# A nanobody against a putative anti-sigma factor antagonist from Brachyspira

Target sequence: MAIEFNDAYISIVPEANLCSSEEIYRFANESEEAASIRMPIVILDLKNTKEINSAGIAKILKLYKNLQALKIKLYMMNLNADVEPILKNLLLTYLITKIESVKDLDL

Starting nanobody, numbered sequentially along the chain: EVQLVESGGGLVQPGGSLTLSCAASGFTFDIYWMAWYRQAPGKKRELVAYIRPDGTANYMKSVKGRFTISRDNAKNSVYLQMNSLRAEDTAVYYCAAGFRRDGQLYWGQGTLVTVSS

Predicted complex (target, then binder):
Amino acid sequence: MAIEFNDAYISIVPEANLCSSEEIYRFANESEEAASIRMPIVILDLKNTKEINSAGIAKILKLYKNLQALKIKLYMMNLNADVEPILKNLLLTYLITKIESVKDLDL
Amino acid sequence: EVQLVESGGGLVQPGGSLTLSCAASGFTFDIYWMAWYRQAPGKKRELVAYIRPDGTANYMKSVKGRFTISRDNAKNSVYLQMNSLRAEDTAVYYCAAGFRRDGQLYWGQGTLVTVSS
Repeated sequence: MAIEFNDAYISIVPEANLCSSEEIYRFANESEEAASIRMPIVILDLKNTKEINSAGIAKILKLYKNLQALKIKLYMMNLNADVEPILKNLLLTYLITKIESVKDLDL
Repeated sequence: EVQLVESGGGLVQPGGSLTLSCAASGFTFDIYWMAWYRQAPGKKRELVAYIRPDGTANYMKSVKGRFTISRDNAKNSVYLQMNSLRAEDTAVYYCAAGFRRDGQLYWGQGTLVTVSS
């Protein structure tokens, strides 16, 4: 349920926050699966994520670096009002482009 | 040595059906995701469907409801049932297997599906 795709991209949709060890472990496994499929675009959709801690942020950064090494473009969307300022303050929104809709990708 | 061998391709009329098979060997099949890709003449290879080790399947939008991917871990095989075939489904279909992002993607040689009246 946390991975969806069409012919142009694959989405990672965490079903919970990114705070507990279990939540972060699940996200890391889903991220590895999504990367292994080698779609040219990955979207991290945070619509269900209302809270994130430093360990969760570290896993997002690892996903970014792993996809960058594979020349796969990472986007994020649906940042919650409590999560977005945290990612902005850590400059992750500079590294990982936020989109409002998959239509923004001009595929 | 890893081998993926596709079979079941052929010529079929629009609206028809075809079942592709892929026999796998040389790796621990039951921990790999398996997939079908296709490549039409002059087009990029595209992911059609993939299936996790636990049998959970995902499909590209244009084939959802018409195609079914399945796997038999006891026979080290993956299948693609293709129904309601259209001319745009004409392509070489490739079986693929993967496990981790830094591992090798494994590919079969492909089987041709032609949908023509």

All structures and all verdicts on binding came from computed predictions, and none was measured.

## The CDR2 and CDR3 contacts

The first mutant carried R52→T, R100→G and R101→Y. Binder R52 had formed a salt bridge with target E33, while R100 only grazed the target. Binder R101 had paired with target E32, hydrogen-bonded to R38 and N66, and lain against A35, S36 and L70. The mutant was less likely to bind than the starting design, by the model. It could not be placed reliably, perhaps because two salt bridges were removed with nothing to replace them.

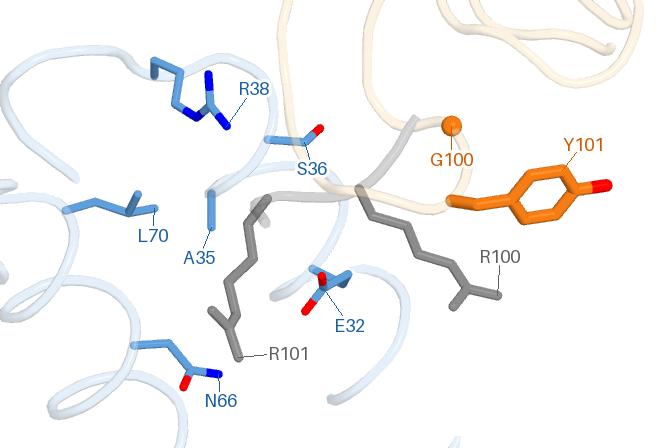
R101→Y and R100→G near target E32, S36 and N66, with old side chains in gray, new ones in orange and target residues in blue. Only one of the repeated predictions is pictured each time, with dashes for its possible hydrogen bonds; a bond that most other predictions lack is treated as absent in the text.

Y59→F, R101→G and G103→P came next. Besides the arginine, these replaced a tyrosine that brushed target F5 and a glycine whose backbone hydrogen-bonded to target R38. Predicted affinity was about unchanged, and the starting sequence remained the working design. P103 kept the backbone bond, F59 still brushed target F5, and G101 hardly reached target E32. The arginine thus seemed more dispensable than its contacts suggested.

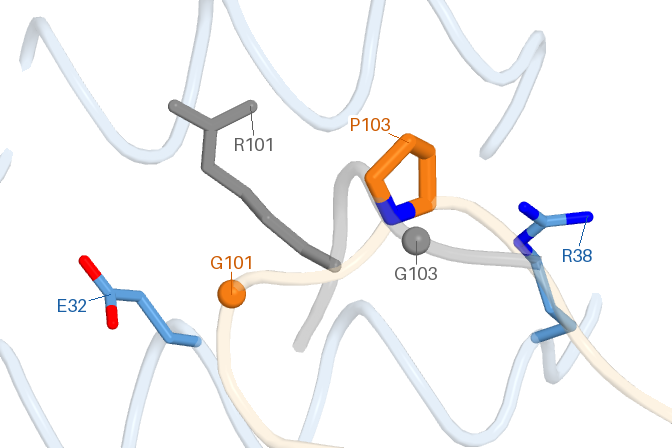
R101→G and G103→P beside target E32 and R38.

N58→G and L105→Y changed residues that had rested on target F5 and R38, respectively. Together they were expected to reduce affinity. No dependable pose emerged, though glycine may have given up useful packing, or tyrosine may have fitted poorly in the leucine's place.

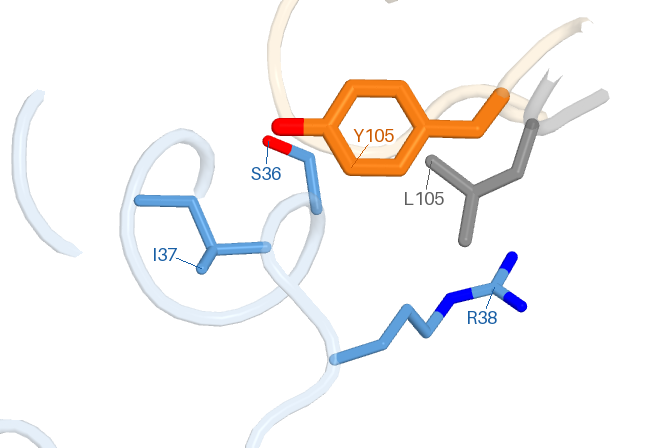
L105→Y beside target S36, I37 and R38.

Another mutant paired Y59→H, at the edge of target F5, with L105→F, against target R38. The model rated it less likely to bind and left its position uncertain. Both aromatic replacements of binder L105 had now accompanied a loss, hinting at limited room, although neither was tested alone.

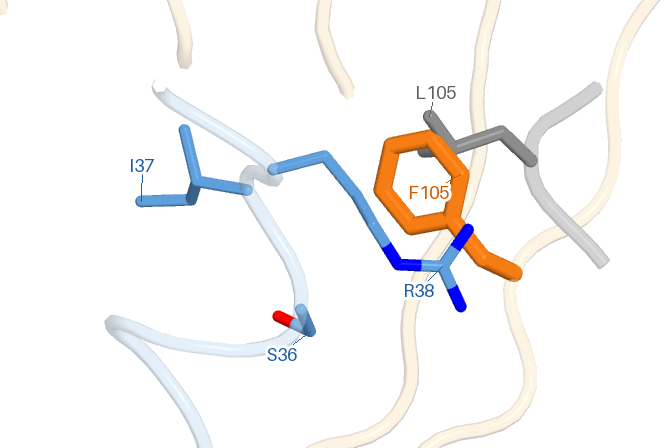
L105→F beside target S36, I37 and R38.

R52→T and R101→Y returned with Q104→P. The arginines had paired with target E33 and E32, whereas the glutamine had no lasting contact. Expected affinity fell. There was no trustworthy structure to inspect, but the uncompensated loss of both salt bridges was again a plausible cause.

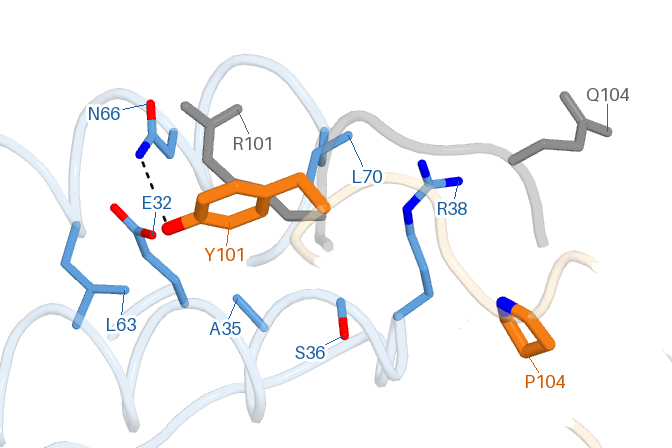
R101→Y and Q104→P with target E32, S36, R38 and N66.

Y50→W, N58→D and D102→N were made together. Binder Y50 had lain on target F5 and I37 and hydrogen-bonded to E33; N58 had also touched target F5, and D102 had skimmed target E32 and R38. Binding became less likely, by the model, and the pose was unresolved. Tryptophan may have been too bulky, or the new aspartate repelled by target E33.

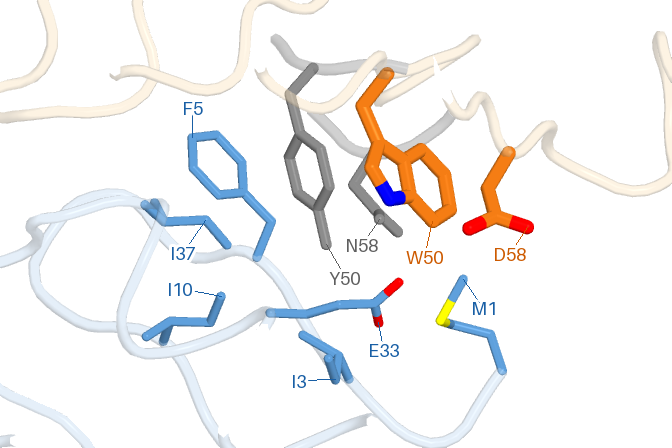
Y50→W and N58→D among target I3, F5, E33 and I37.

Y50→S and Y59→A shortened that same tyrosine and the one bordering target F5. This pair was expected to reduce affinity. The model offered no firm placement, but serine probably could not cover the hydrophobic surface of target F5 and I37.

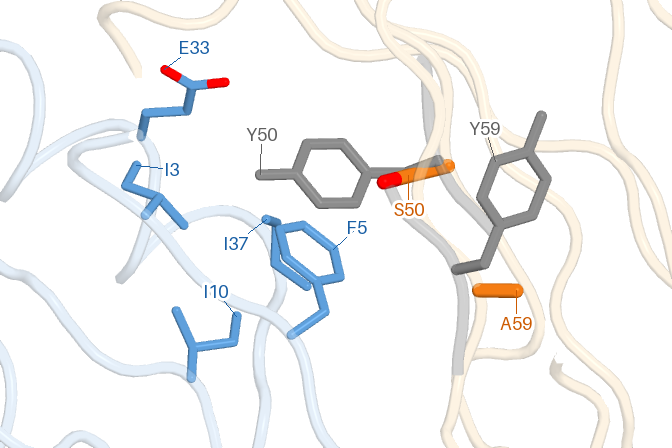
Y50→S and Y59→A near target F5, E33 and I37.

## Around target E33 and S36

W33→F, G98→I and R101→Y were also made on the starting design. Binder W33 had touched target S36 and I37 and hydrogen-bonded to S36, G98 had no stable contact, and R101 had spanned target E32 to L70. The mutant was more likely to bind, by the model, and became the working design.

Binder F33 now lay against target E33 and I98 against target S36, while Y101 made no lasting contact and L105 left target R38. Elsewhere, binder N58 and R100 hydrogen-bonded to the backbones of target I3 and N29, and binder M60 met target N6. Shrinking one side chain while adding another may have reseated the nanobody on the helix, but no single mutation could be credited.

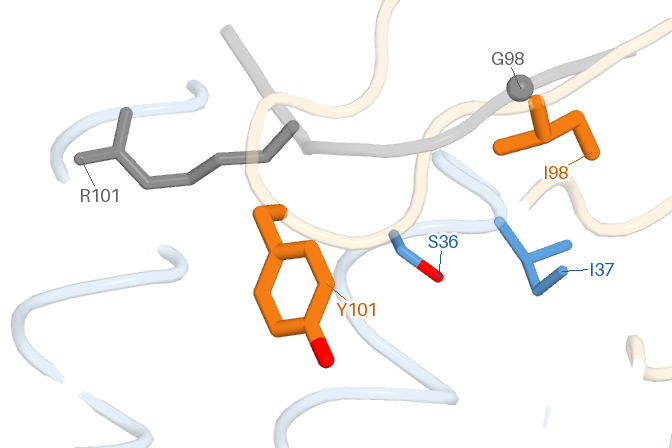
R101→Y and G98→I with target S36 and I37.

R52→T and N58→R were added to that design. R52 had held the salt bridge to target E33, and N58 had touched target F5 and the backbone of I3. The pair was expected to enhance affinity and was carried forward. T52 still touched target E33, while R58 took over the salt bridge and leaned on target I3. Binder F33 gained contact with target S36 and I37, although the contacts with target N6 and N29 disappeared. Position 58 may have offered arginine a better approach to the glutamate.

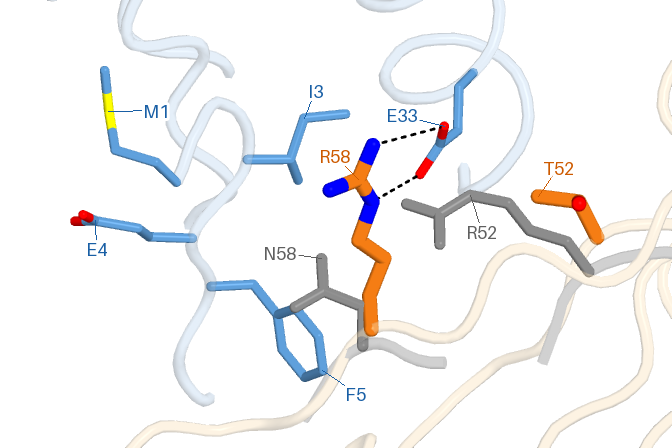
N58→R and R52→T near target I3, F5 and E33.

F33→H, R100→T and D102→Q followed. Binder F33 had covered target E33, S36 and I37, R100 by now formed a salt bridge with target E32, and D102 grazed target R38. The model judged this mutant much less likely to bind than the working design and found no reliable pose. A more polar ring at binder position 33 may have packed poorly on the helix.

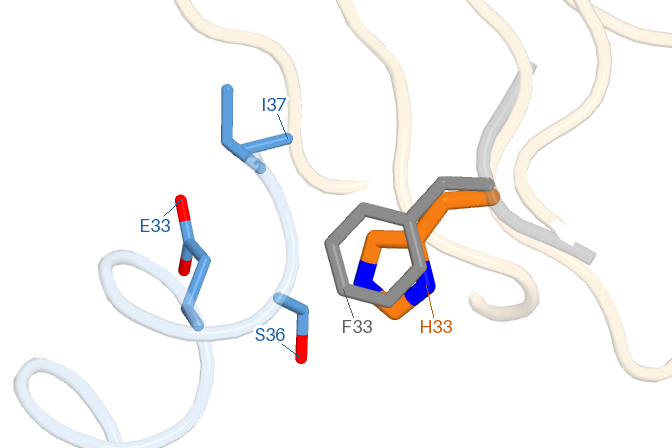
F33→H against target E33, S36 and I37.

The next mutant combined Y50→F, T52→S and D102→Y. Binder Y50 had packed across target F5, E33 and I37 while hydrogen-bonding to E33; T52 had touched that glutamate too, and D102 had barely reached target R38. A large reduction in affinity was expected. The new contacts were uncertain, but losing the tyrosine's hydroxyl and the threonine's methyl group could have loosened the fit around target E33.

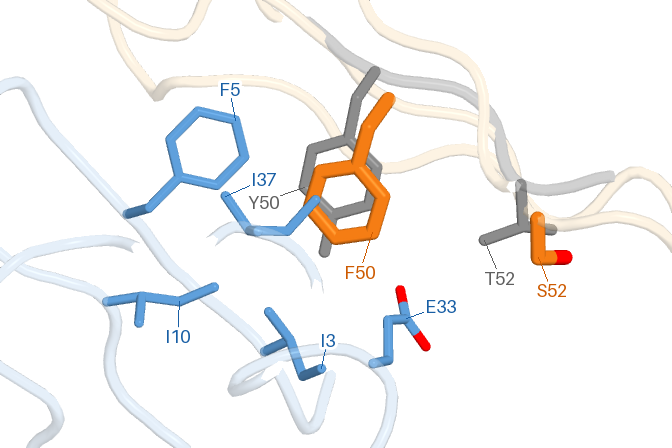
Y50→F and T52→S near target F5, E33 and I37.

Y50→R, R58→W and D102→Y replaced both polar partners of target E33, along with the aspartate near target R38. Binding was far less likely, by the model, which could not settle on a pose. An arginine at binder position 50 apparently could not make up for the lost ring and the lost R58 salt bridge.

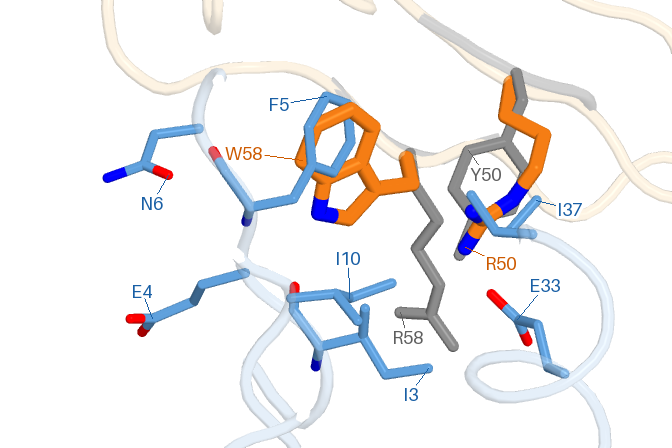
Y50→R and R58→W among target I3, F5, E33 and I37.

## The helix from target E32 to I37 and the nearby strand

Y32→F and R100→P changed a CDR1 residue with no lasting contact and the arginine paired with target E32. They were expected to reduce affinity. Binder F32 stayed off the target, P100 made a backbone hydrogen bond to target R38, and binder K64 reached target M1. The lost salt bridge may have contributed, though the contacts did not settle the cause.

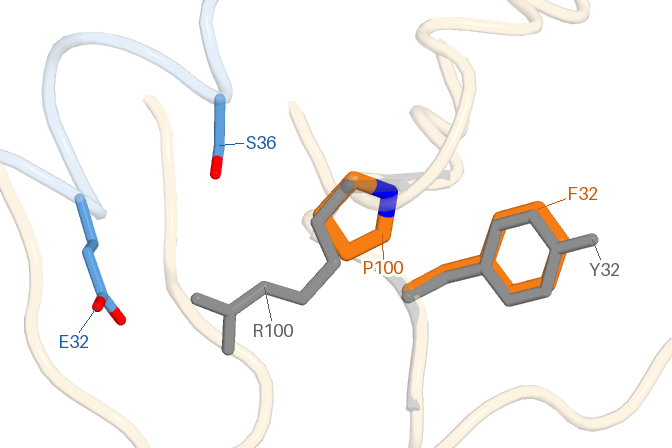
R100→P and Y32→F with target E32 and S36.

F33→I, Y50→F and D102→E altered the two rings lying on target E33 and I37, plus the aspartate skimming target R38. By the model, the mutant was less likely to bind. Binder I33 scarcely reached the helix, F50 kept its packing without the hydrogen bond to target E33, and E102 stayed peripheral. These losses probably outweighed the contacts gained by binder I98 and Y101 around target A35 and S36.

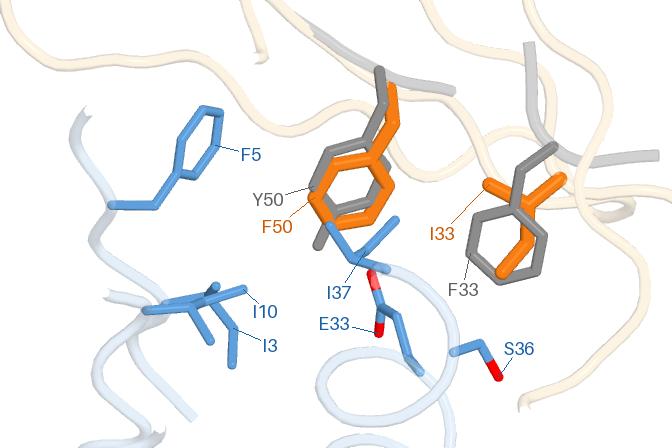
Y50→F and F33→I near target F5, E33, S36 and I37.

D30→S and T56→I, at positions without steady contact, were combined with R100→P, which removed the partner of target E32. Expected affinity hardly moved, so the working design was kept. Binder S30 and I56 remained out of contact, and P100 again bonded through its backbone to target R38. The salt bridge to target E32 therefore appeared not to be essential.

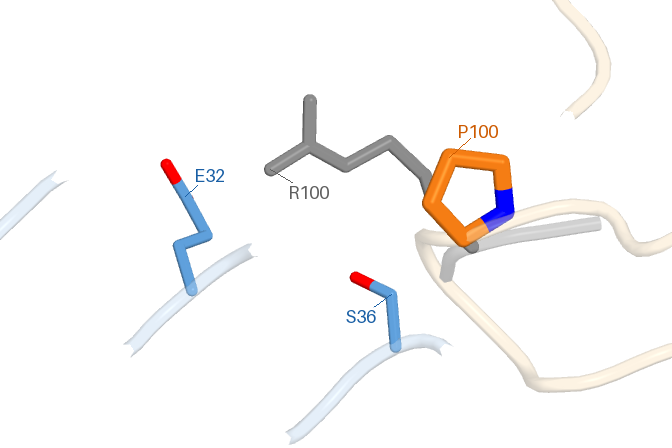
R100→P beside target E32 and S36.

R58→F and Y101→E replaced the arginine that touched target I3 and paired with E33, and a tyrosine that only brushed target R38. The mutations were expected to reduce affinity sharply. No credible pose was found. Phenylalanine could not form the salt bridge, and an added glutamate may have been unwelcome near the acidic helix.

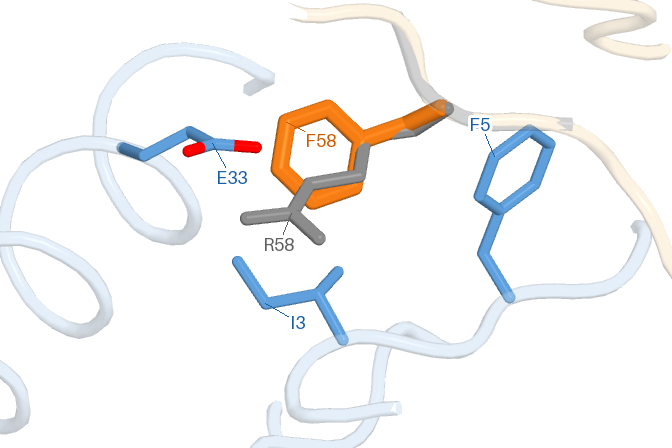
R58→F near target I3, F5 and E33.

R58→E reversed the charge of the same partner of target E33, while Y59→G removed a ring at the fringe of target F5. The model found binding much less likely and gave no clear placement. Repulsion between binder E58 and target E33 was a reasonable explanation, and glycine may also have loosened the binder's backbone.

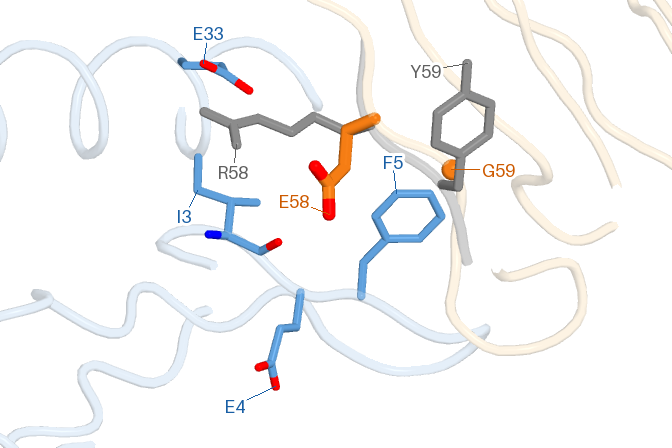
R58→E and Y59→G near target I3, F5 and E33.

Y32→F and R100→P were tried again, now with Q104→P. Of the three old residues, only R100 had a steady contact, its salt bridge to target E32. This mutant was expected to enhance affinity greatly and became the working design.

Binder F32 made no lasting contact, P100 grazed target E32 and S36, and P104 grazed target I37. However, binder Y101 now packed against target E32 and A35 and made a backbone hydrogen bond to S36, while binder F33 lost target I37. Only Q104→P separated this mutant from the earlier Y32→F and R100→P pair, so it accounted for the difference in this background. Because proline restricts the backbone, the two prolines may have held CDR3 in a shape that presented Y101 to the helix.

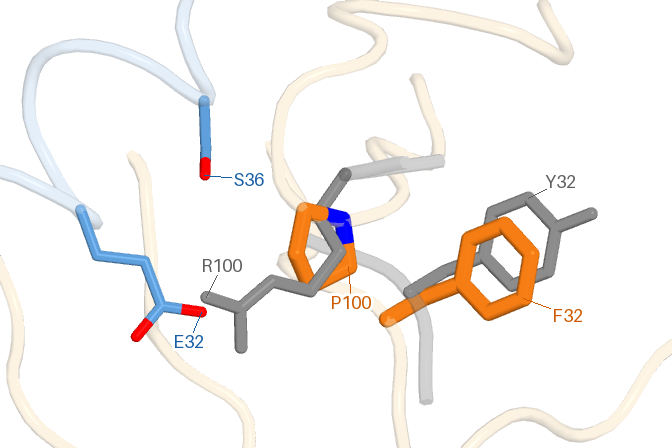
R100→P and Y32→F with target E32 and S36.

Y50→N, P100→K and G103→N were then introduced. Binder Y50 had covered target F5, E33 and I37, P100 had lightly touched the helix, and G103 had shared a backbone-to-backbone hydrogen bond with target S36. The result was far less likely to bind, by the model, and its pose was undetermined. Loss of the aromatic ring, a change in CDR3 shape, or both could have been responsible.

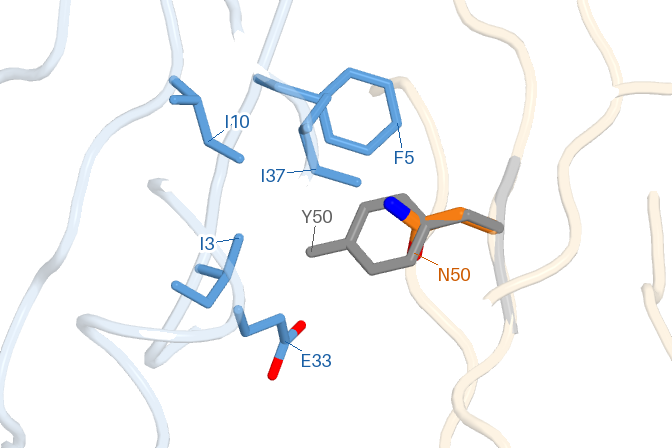
Y50→N near target F5, E33 and I37.

## The whole interface

The best design carried Y32→F, W33→F, R52→T, N58→R, G98→I, R100→P, R101→Y and Q104→P. By the model it was far more likely to bind than the starting nanobody, and its interface was predicted with confidence.

Final sequence: EVQLVESGGGLVQPGGSLTLSCAASGFTFDIFFMAWYRQAPGKKRELVAYITPDGTARYMKSVKGRFTISRDNAKNSVYLQMNSLRAEDTAVYYCAAIFPYDGPLYWGQGTLVTVSS

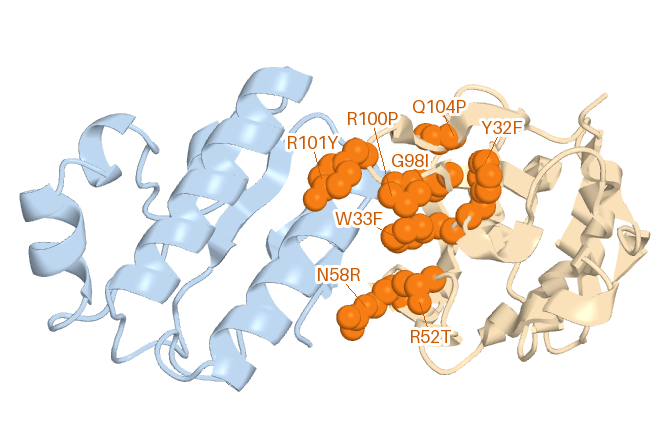
The final complex, with the target in pale blue, the binder in pale orange and the side chains that differ from the start as orange spheres.

The predictions favored a binder that surrounded target E33 and covered the hydrophobic residues beside it. Tyrosine at binder position 50 supplied a ring for target F5 and I37 and a hydroxyl for E33. Arginine at 58 supplied the opposite charge and packed against target I3, accompanied by a small threonine at 52. Framework L47 and M60 added cover over target F5.

Along the helix, the predictions favored phenylalanine at binder position 33 and isoleucine at 98, both against target S36. In CDR3 they favored prolines at 100 and 104 together, with Y101 on target E32 and A35 and the backbone of G103 bonded to target S36. Context mattered, since R52→T, R101→Y and Q104→P had lowered predicted affinity on the starting design, yet all appeared in the best one.

The changes to avoid, by the model, were replacing binder Y50, putting an acidic or aromatic residue at 58, using histidine or isoleucine at 33, placing a ring at 105, and leaving target E33 without a positive partner. Each was seen only alongside other mutations, so these were trends rather than isolated effects.